Editing a minibinder against PTS sugar transporter subunit IIA

A histidine on a strand is the landmark of this site on PTS sugar transporter subunit IIA, a target from Bacillales. Around it lie loops and a helical face that mixes leucines, serines and a methionine with two neighbouring arginines. The binder is a helical minibinder of 72 residues. Nobody has measured binding here: every structure and outcome below is a computed prediction.

Target sequence, possibly one domain of the full protein: MEISEEHIFLNIYVINKKDALKKIAEFAETAGVVTSKKAYYKGLLQREKEVTTGFGNGFSIPHAKLKEVVKPAIFIVKFTNGIDWKALDRQQVNVAIALAIPERDAEVEHLKLLSQISRRLMHDDFCDQLMRSTTKQEIIDLFKTV

Starting binder: NREEMEKKIKKELEKLAKKYGYKNAEELEKALFENSVKLSEKDKIKWNGYVLLYVTGEYQTEEGKKLLKKIQ

Computed backbone of the complex, before any changes:
């Protein structure tokens, strides 16, 4: 899986989950992935209200599918502090893997990206390496190996 | 009924594991991660969809309900 250096954000301070989602939406708009950060933020928040995206073990996978997403993308955001995401394992989140998913007829292919991330997060070696990473290149290389 | 839905999804994962000669879903996932087994394209879509729905709780969302109907 290839991840652009421009989609990786390290040492990000946020005060809570909503602040994290707002920053993610800003990052996505600046990267040209979404046409409206407001629409993407609203989509991310609406998805969180259905059920937490706090995957566990310090990770969240905030995601939204909407027409304002012009291309599929992943954003890796490492926070300076633990964030309450109401994860099912009750751990705080230190890393968000955010997904922007376009509205398309081939929904199964869009879910390939989400399932690829979810399956990676089931493996402790991957999670440990991502959590320990301190450079964008380490993260890029990690996603290439699986 | 969340408990019933999770049991149904887990049962489908276990069926796929047995189909490919594995004791349980965890052993099939390990083999898939290590690239030591290949599924048919149809079964790959099912596996990825059921795993996503199960581990993230996506079966509770509107988009997850749509996916569940497609892969059943």
């Amino acid at each position: 899986m290839e991840i652009s250096e421009e989609h990786i954000f390290l040492n990000i301070y946020v005060i809570n989950k909503k602040d994290a989602l707002k920053k993610i939406a800003e990052f996505a708009e600046t990267a040209g992935v979404v046409t409206s950060k407001k629409a993407y933020y609203k989509g991310l928040l609406q998805r969180e209200k259905e059920v937490t995206t706090g995957f566990g073990n310090g990770f969240s996978i905030p995601h939204a599918k909407l027409k304002e997403v012009v291309k599929p993308a992943i954003f890796i955001v490492k926070f300076t502090n633990g964030i309450d995401w109401k994860a099912l394992d009750r751990q705080q989140v230190n890393v968000a893997i955010a997904l922007a998913i376009p509205e398309r007829d081939a929904e199964v292919e869009h879910l390939k990206l989400l399932s690829q991330i979810s399956r990676r997060l089931m493996h402790d070696d991957f999670c440990d390496q991502l959590m320990r990473s301190t450079t964008k290149q380490e993260i890029i290389d990690l996603f290439k190996t699986v | 009924n969340r408990e019933e839905m999770e049991k149904k999804i887990k049962k489908e994962l276990e069926k796929l594991a047995k189909k490919y000669g594995y004791k349980n879903a965890e052993e099939l996932e390990k083999a898939l991660f290590e690239n030591s087994v290949k599924l048919s394209e149809k079964d790959k879509i099912k596996w990825n969809g059921y795993v996503l729905l199960y581990v993230t709780g996506e079966y509770q969302t509107e988009e997850g309900k749509k996916l569940l109907k497609k892969i059943q």

In the starting model, binder helix 3 lays Val51, Leu52 and Val55 against the target's helical face. Helix 2 reaches target Arg119 and His123, while the loop after helix 3 meets target Arg47 and His63. Edits always refer to the binder, and each variant is built on the running best, initially this starting design.

1. E29S/T61P is a predicted regression from the running best. Binder Glu29, on helix 2, normally forms a salt bridge with target Arg119 and both hydrogen-bonds to and packs against target His123. Binder Thr61, in the loop, rests on target Glu50. Serine is short and uncharged, and proline restricts the backbone, so either could be responsible. The variant cannot be placed reliably on the target, which leaves its new contacts unknown. Neither edit is kept.

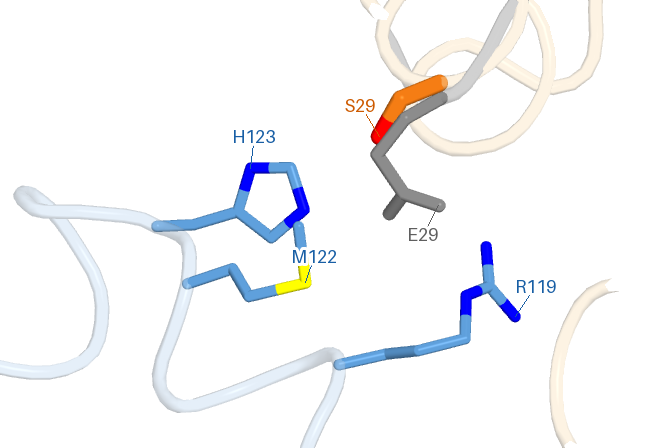
E29S laid onto the earlier design's pose, with the old side chain gray, the new one orange, and target Arg119, Met122 and His123 blue. The close-ups each come from a single predicted structure, whose polar contacts are dashed; the description keeps to bonds found in a majority of the models.

2. The N48D variant looks like a better binder than the running best in the model. Binder Asn48, on helix 3, lies against target Ser115. Aspartate keeps that contact and adds a salt bridge to target Arg119, against which binder Glu29 now packs as well. The likely benefit is a negative charge beside the arginine with almost no change in shape. That seems to outweigh binder Thr56 leaving target Ile61 and binder Lys44 sitting near the like-charged arginine. N48D carries forward.

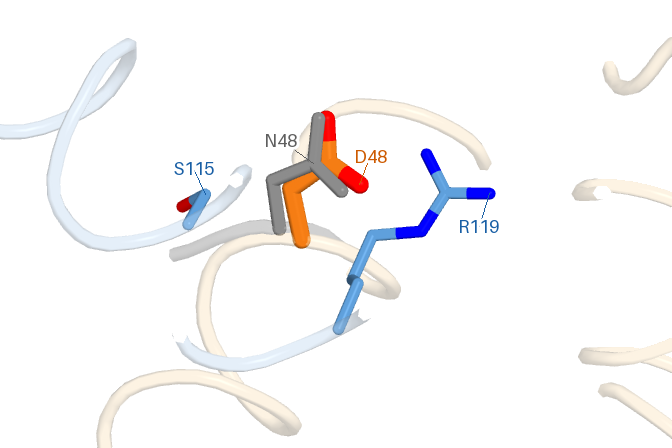
N48D with target Ser115 and Arg119.

3. Predicted binding after E29Y/L52Q is sharply reduced. Tyrosine removes the charge that binder Glu29 offers target Arg119. Glutamine puts a polar amide where binder Leu52, on helix 3, nestles against target Leu111, Leu114 and Ser115. Both are plausible liabilities, but with two edits and no dependable pose I can't divide the blame. The pair is dropped.

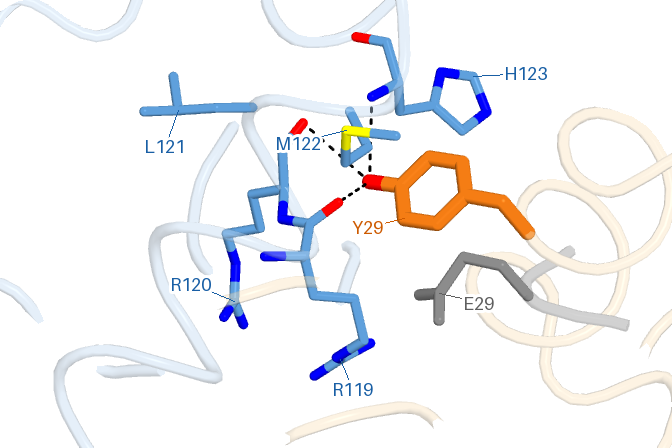
E29Y with the target stretch from Arg119 to His123.

4. E6Q/E58D comes out as a large predicted improvement on the running best. In the binder's loop, Asp58 keeps the salt bridge to target Arg47 and the hydrogen bond to target His63 that glutamate makes, and it also packs against that histidine. A shorter acid may simply fit more snugly. On helix 1, binder Glu6 has no lasting contact, whereas Gln6 grazes target Leu88.

The interface shifts elsewhere too. Binder Arg2, Trp47 and Tyr54 pick up target Val51, Arg119 and Met122 respectively, while binder Phe33, Gln60 and Thr61 each lose a contact. Neither edit is tested alone, so they share the credit, and both carry forward.

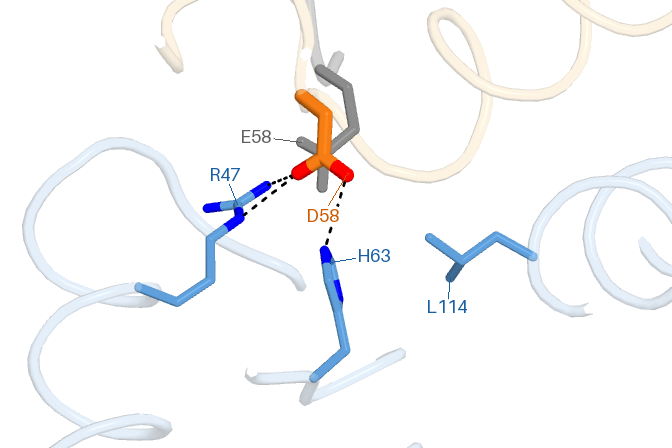
E58D with target Arg47, His63 and Leu114.

5. The L52A/V55A variant is modelled as a worse binder than the running best. On helix 3, Ala52 still reaches the same three target residues as leucine. Ala55, however, only skims target Phe55, Ser118 and Met122, where valine packs against all three and Leu121. Binder Asp48 also trades its salt bridge for a hydrogen bond to target Ser115. My reading is that two methyl groups underfill this largely hydrophobic surface. The running best stands.

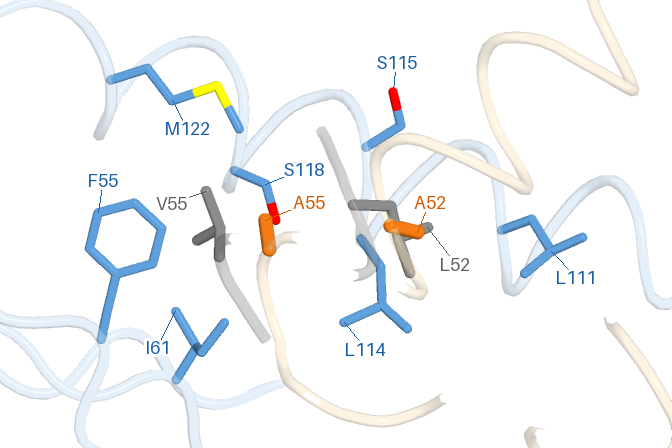
L52A/V55A with target residues including Phe55, Leu111, Leu114, Ser118 and Met122.

6. After E29N/L67F, computed binding is much reduced. Binder Asn29 hydrogen-bonds to the backbone of target Met122, giving up glutamate's contacts with target Arg119 and His123. Binder Trp47 and Asp48 lose their interactions with that arginine too. On helix 4, binder Phe67 packs against target Leu111, which leucine hardly reaches. The losses around the arginine look like the larger effect, although this pair can't establish that. Both edits are discarded.

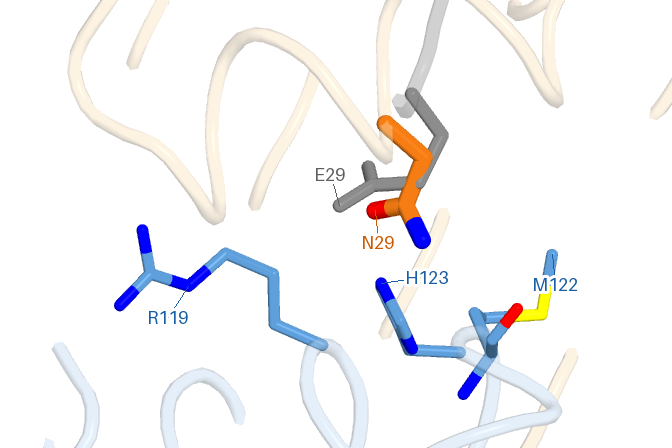
E29N with target Arg119, Met122 and His123.

7. V55I gives a large predicted regression from the running best. Binder Ile55 touches the same target residues as valine: Phe55, Ser118, Leu121 and Met122. The other difference is that binder Phe33 shifts from target Arg120 to Val146. Isoleucine adds just one carbon, and these contacts don't account for so large a drop. Valine stays for this round.

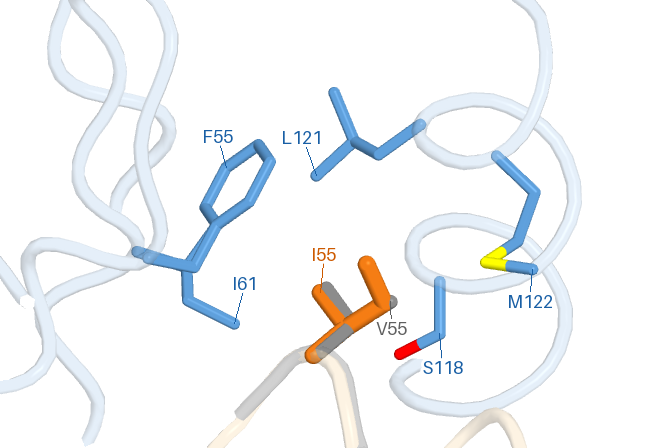
V55I with target Phe55, Ile61, Ser118, Leu121 and Met122.

8. The D48W variant looks, by prediction, like a far worse binder than the running best. Binder Asp48 pairs with target Arg119, and tryptophan replaces that small acid with a bulky neutral ring. No trustworthy pose emerges. Since neutral asparagine does allow a pose, I suspect bulk matters in addition to the lost charge. Asp48 is retained.

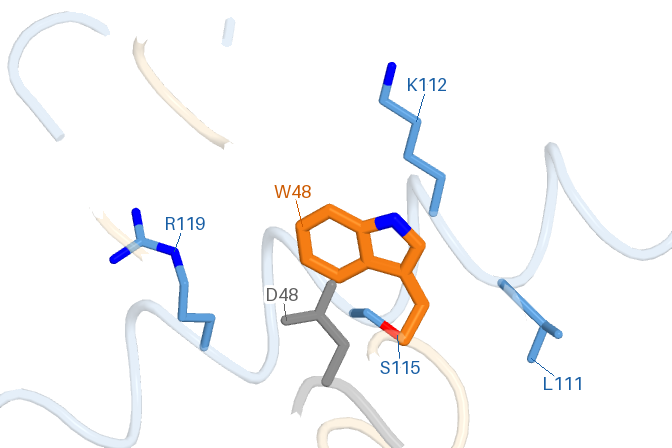
D48W with target Leu111, Lys112, Ser115 and Arg119.

9. Expected binding after R2Q/V55I is improved. On helix 1, binder Arg2 lies against target Val51, Thr52 and Leu88, and the shorter, neutral glutamine keeps the valine and leucine contacts. Binder Ile55 again has the same partners as valine, and binder Gln60 regains target Val51.

The only sequence difference from variant 7 is R2Q, so glutamine is what helps when Ile55 is present. Perhaps a neutral side chain suits those nonpolar neighbours, though the contacts say little. R2Q is never tried with Val55, so this is no evidence that isoleucine itself helps. Both edits carry forward.

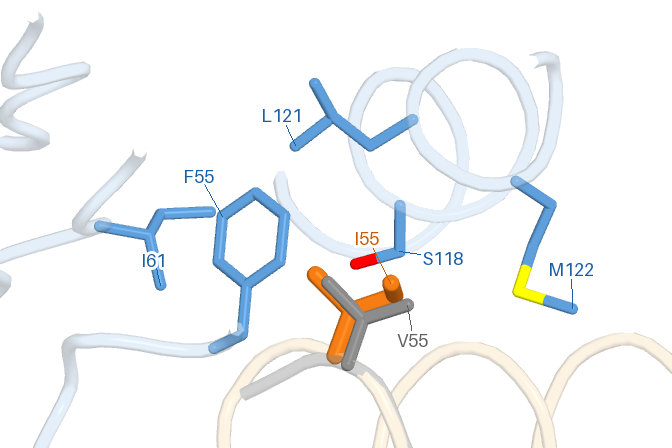
V55I with target Phe55, Ile61, Ser118, Leu121 and Met122.

10. V51A/L52M is, as computed, a large regression from the running best. Binder Val51 sits against target Ser118, Arg119 and Met122, which alanine only brushes. Binder Met52 keeps target Leu114 and Ser115 but loses Leu111, which the branched leucine reaches. Both edits thin the packing of helix 3, and that probably explains their joint cost. Neither is kept.

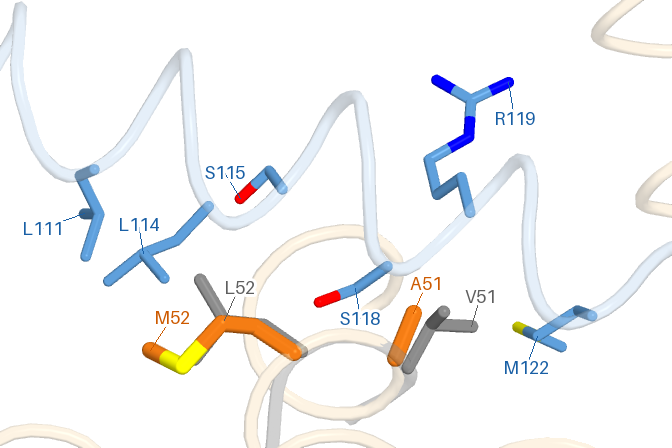
V51A/L52M with target Leu111, Leu114, Ser115, Ser118, Arg119 and Met122.

11. The F33V/L67V variant is predicted to bind much worse than the running best. On helix 2, binder Phe33 covers target Arg120 and His123. Valine keeps the histidine but exchanges the arginine for target Val146. On helix 4, binder Val67 loses leucine's already faint touch on target Leu111. An aromatic ring offers broad contact with flat arginine and histidine groups, so its removal is my main suspect, though it isn't tested alone. The running best is unchanged.

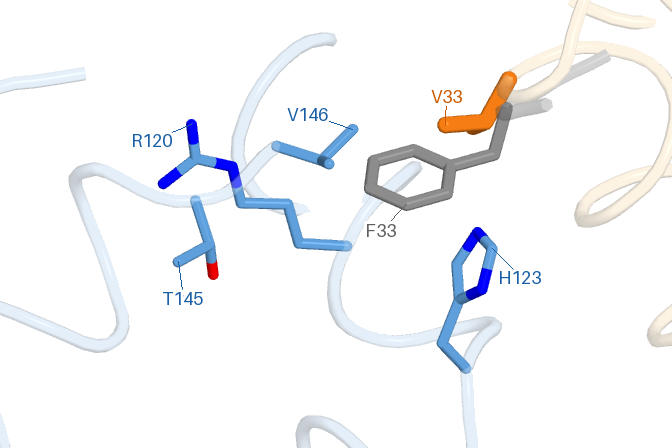
F33V with target Arg120, His123, Thr145 and Val146.

12. Modelled binding after E29N is greatly reduced. Binder Asn29 manages a hydrogen bond to the backbone of target Arg119, but glutamate's salt bridge and its contacts with target His123 are gone. Binder Trp47 also leaves the arginine, and new packing by binder Lys30 and Phe33 evidently doesn't compensate. This single edit suggests that position 29 needs glutamate's charge, its reach or both, which fits the earlier variants there. Glu29 stays.

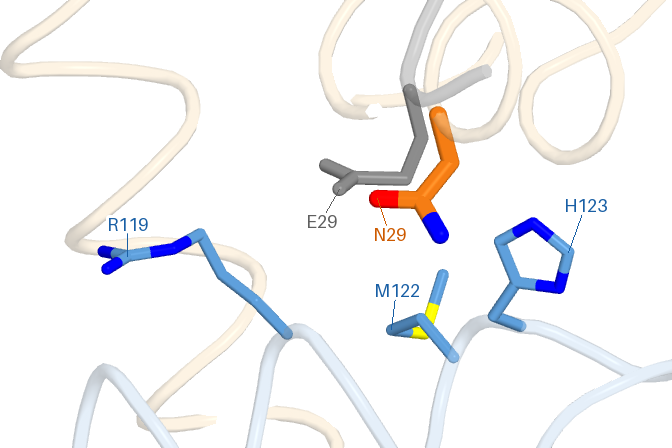
E29N with target Arg119, Met122 and His123.

13. E26D registers as a large predicted regression from the running best. Binder residue 26, on helix 2, is an acid near the like-charged target Asp124 both before and after. Binder Phe33 moves from target Arg120 to Val146, and binder Glu29 gains target Met122. Aspartate is less favourable in helices than glutamate, which may matter, but the contacts give no clear explanation. The edit is dropped.

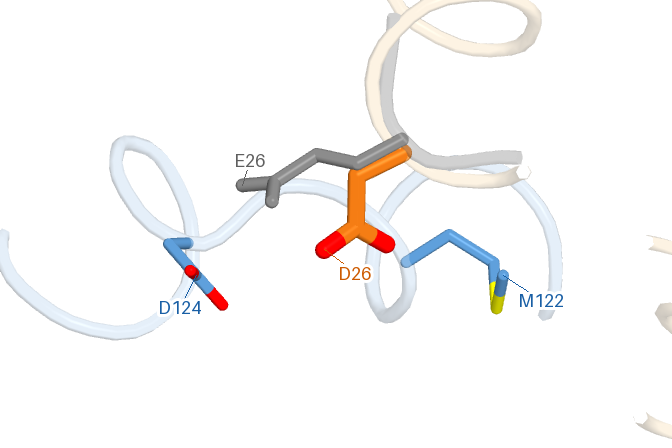
E26D with target Met122 and Asp124.

14. The E3S variant looks like a much worse binder than the running best, computationally. Neither side chain at this helix 1 position makes a lasting contact with the target. Farther away, binder Gly57 loses its backbone hydrogen bond to target Arg47, while binder Phe33, Thr56 and Thr61 gain packing. Any effect is presumably indirect, perhaps through serine's weaker helix preference. Glu3 remains.

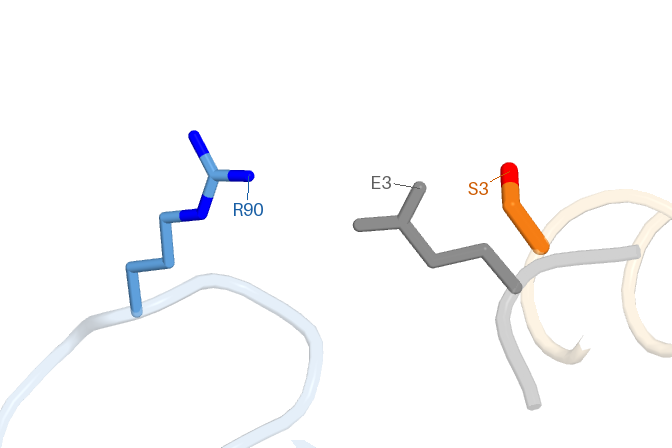
E3S with target Arg90.

15. Predicted binding after E29Y/F33Y falls steeply. Binder Glu29 and Phe33 together hold helix 2 against target Arg119, Arg120 and His123. The first edit swaps an acid for a ring, and the second adds a hydroxyl to an existing ring. The model finds no convincing placement. The result fits the other losses of Glu29 and says little about Tyr33 alone. Neither edit is adopted.

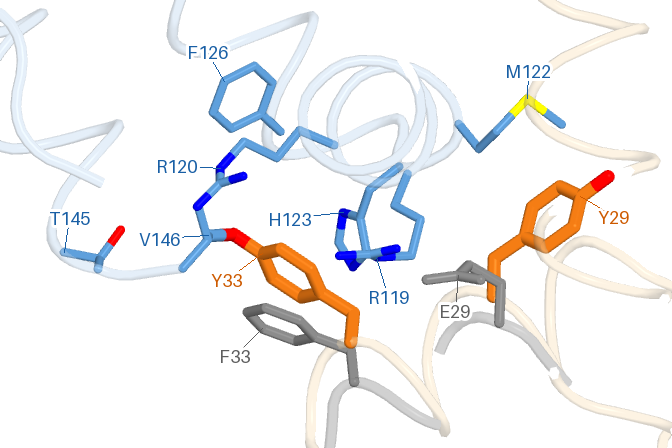
E29Y/F33Y with target residues including Arg119, Arg120, His123 and Val146.

16. Q60A is a predicted improvement on the running best. In the binder's loop, Gln60 rests on target Val51, and alanine keeps that contact while binder Thr61 gains target Arg47. A methyl group seems sufficient beside the valine, and removing the flexible polar side chain may let the loop settle. Q60A carries forward.

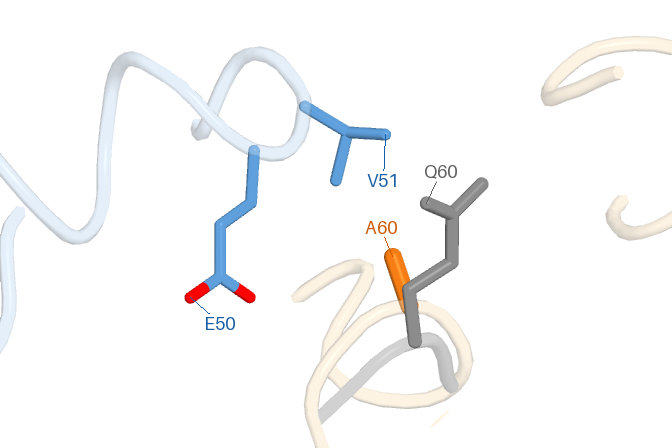
Q60A with target Glu50 and Val51.

Variant 16 is the overall best and carries R2Q/E6Q/N48D/V55I/E58D/Q60A. It is predicted to bind far better than the starting design, with a confidently modelled interface.

Final binder: NQEEMQKKIKKELEKLAKKYGYKNAEELEKALFENSVKLSEKDKIKWDGYVLLYITGDYATEEGKKLLKKIQ

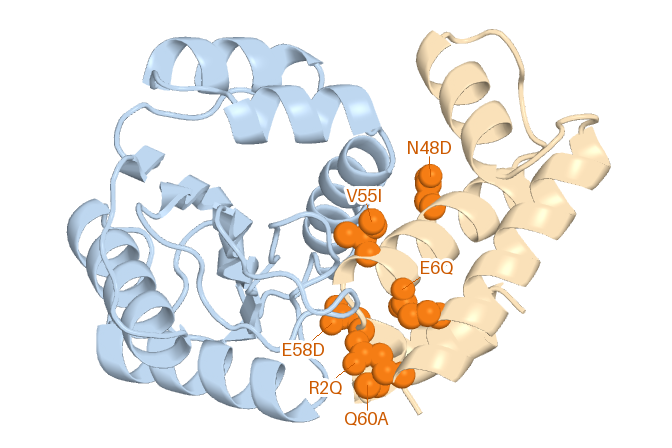
The final complex, with the target pale blue, the binder pale orange, and side chains that differ from the start as orange spheres.

So what does this target want? The predictions favor acids at its arginines. Binder Glu29 and Asp48 both pair with target Arg119, and each has support from single edits. Binder Asp58 links target Arg47 and His63, although its benefit is seen only together with Gln6.

Between these sites, the models favor branched hydrophobic side chains on helix 3: Val51, Leu52 and, at 55, valine or isoleucine, the latter faring well only alongside Gln2. They also favor alanine at binder position 60 and are consistent with keeping binder Phe33 against target Arg120 and His123.

The changes they disfavor are replacing Glu29, putting a bulky ring at 48, and trimming the hydrophobic face of helix 3. Even a conservative or non-contacting position deserves caution, since E26D and E3S both carry large predicted costs that the contacts leave unexplained.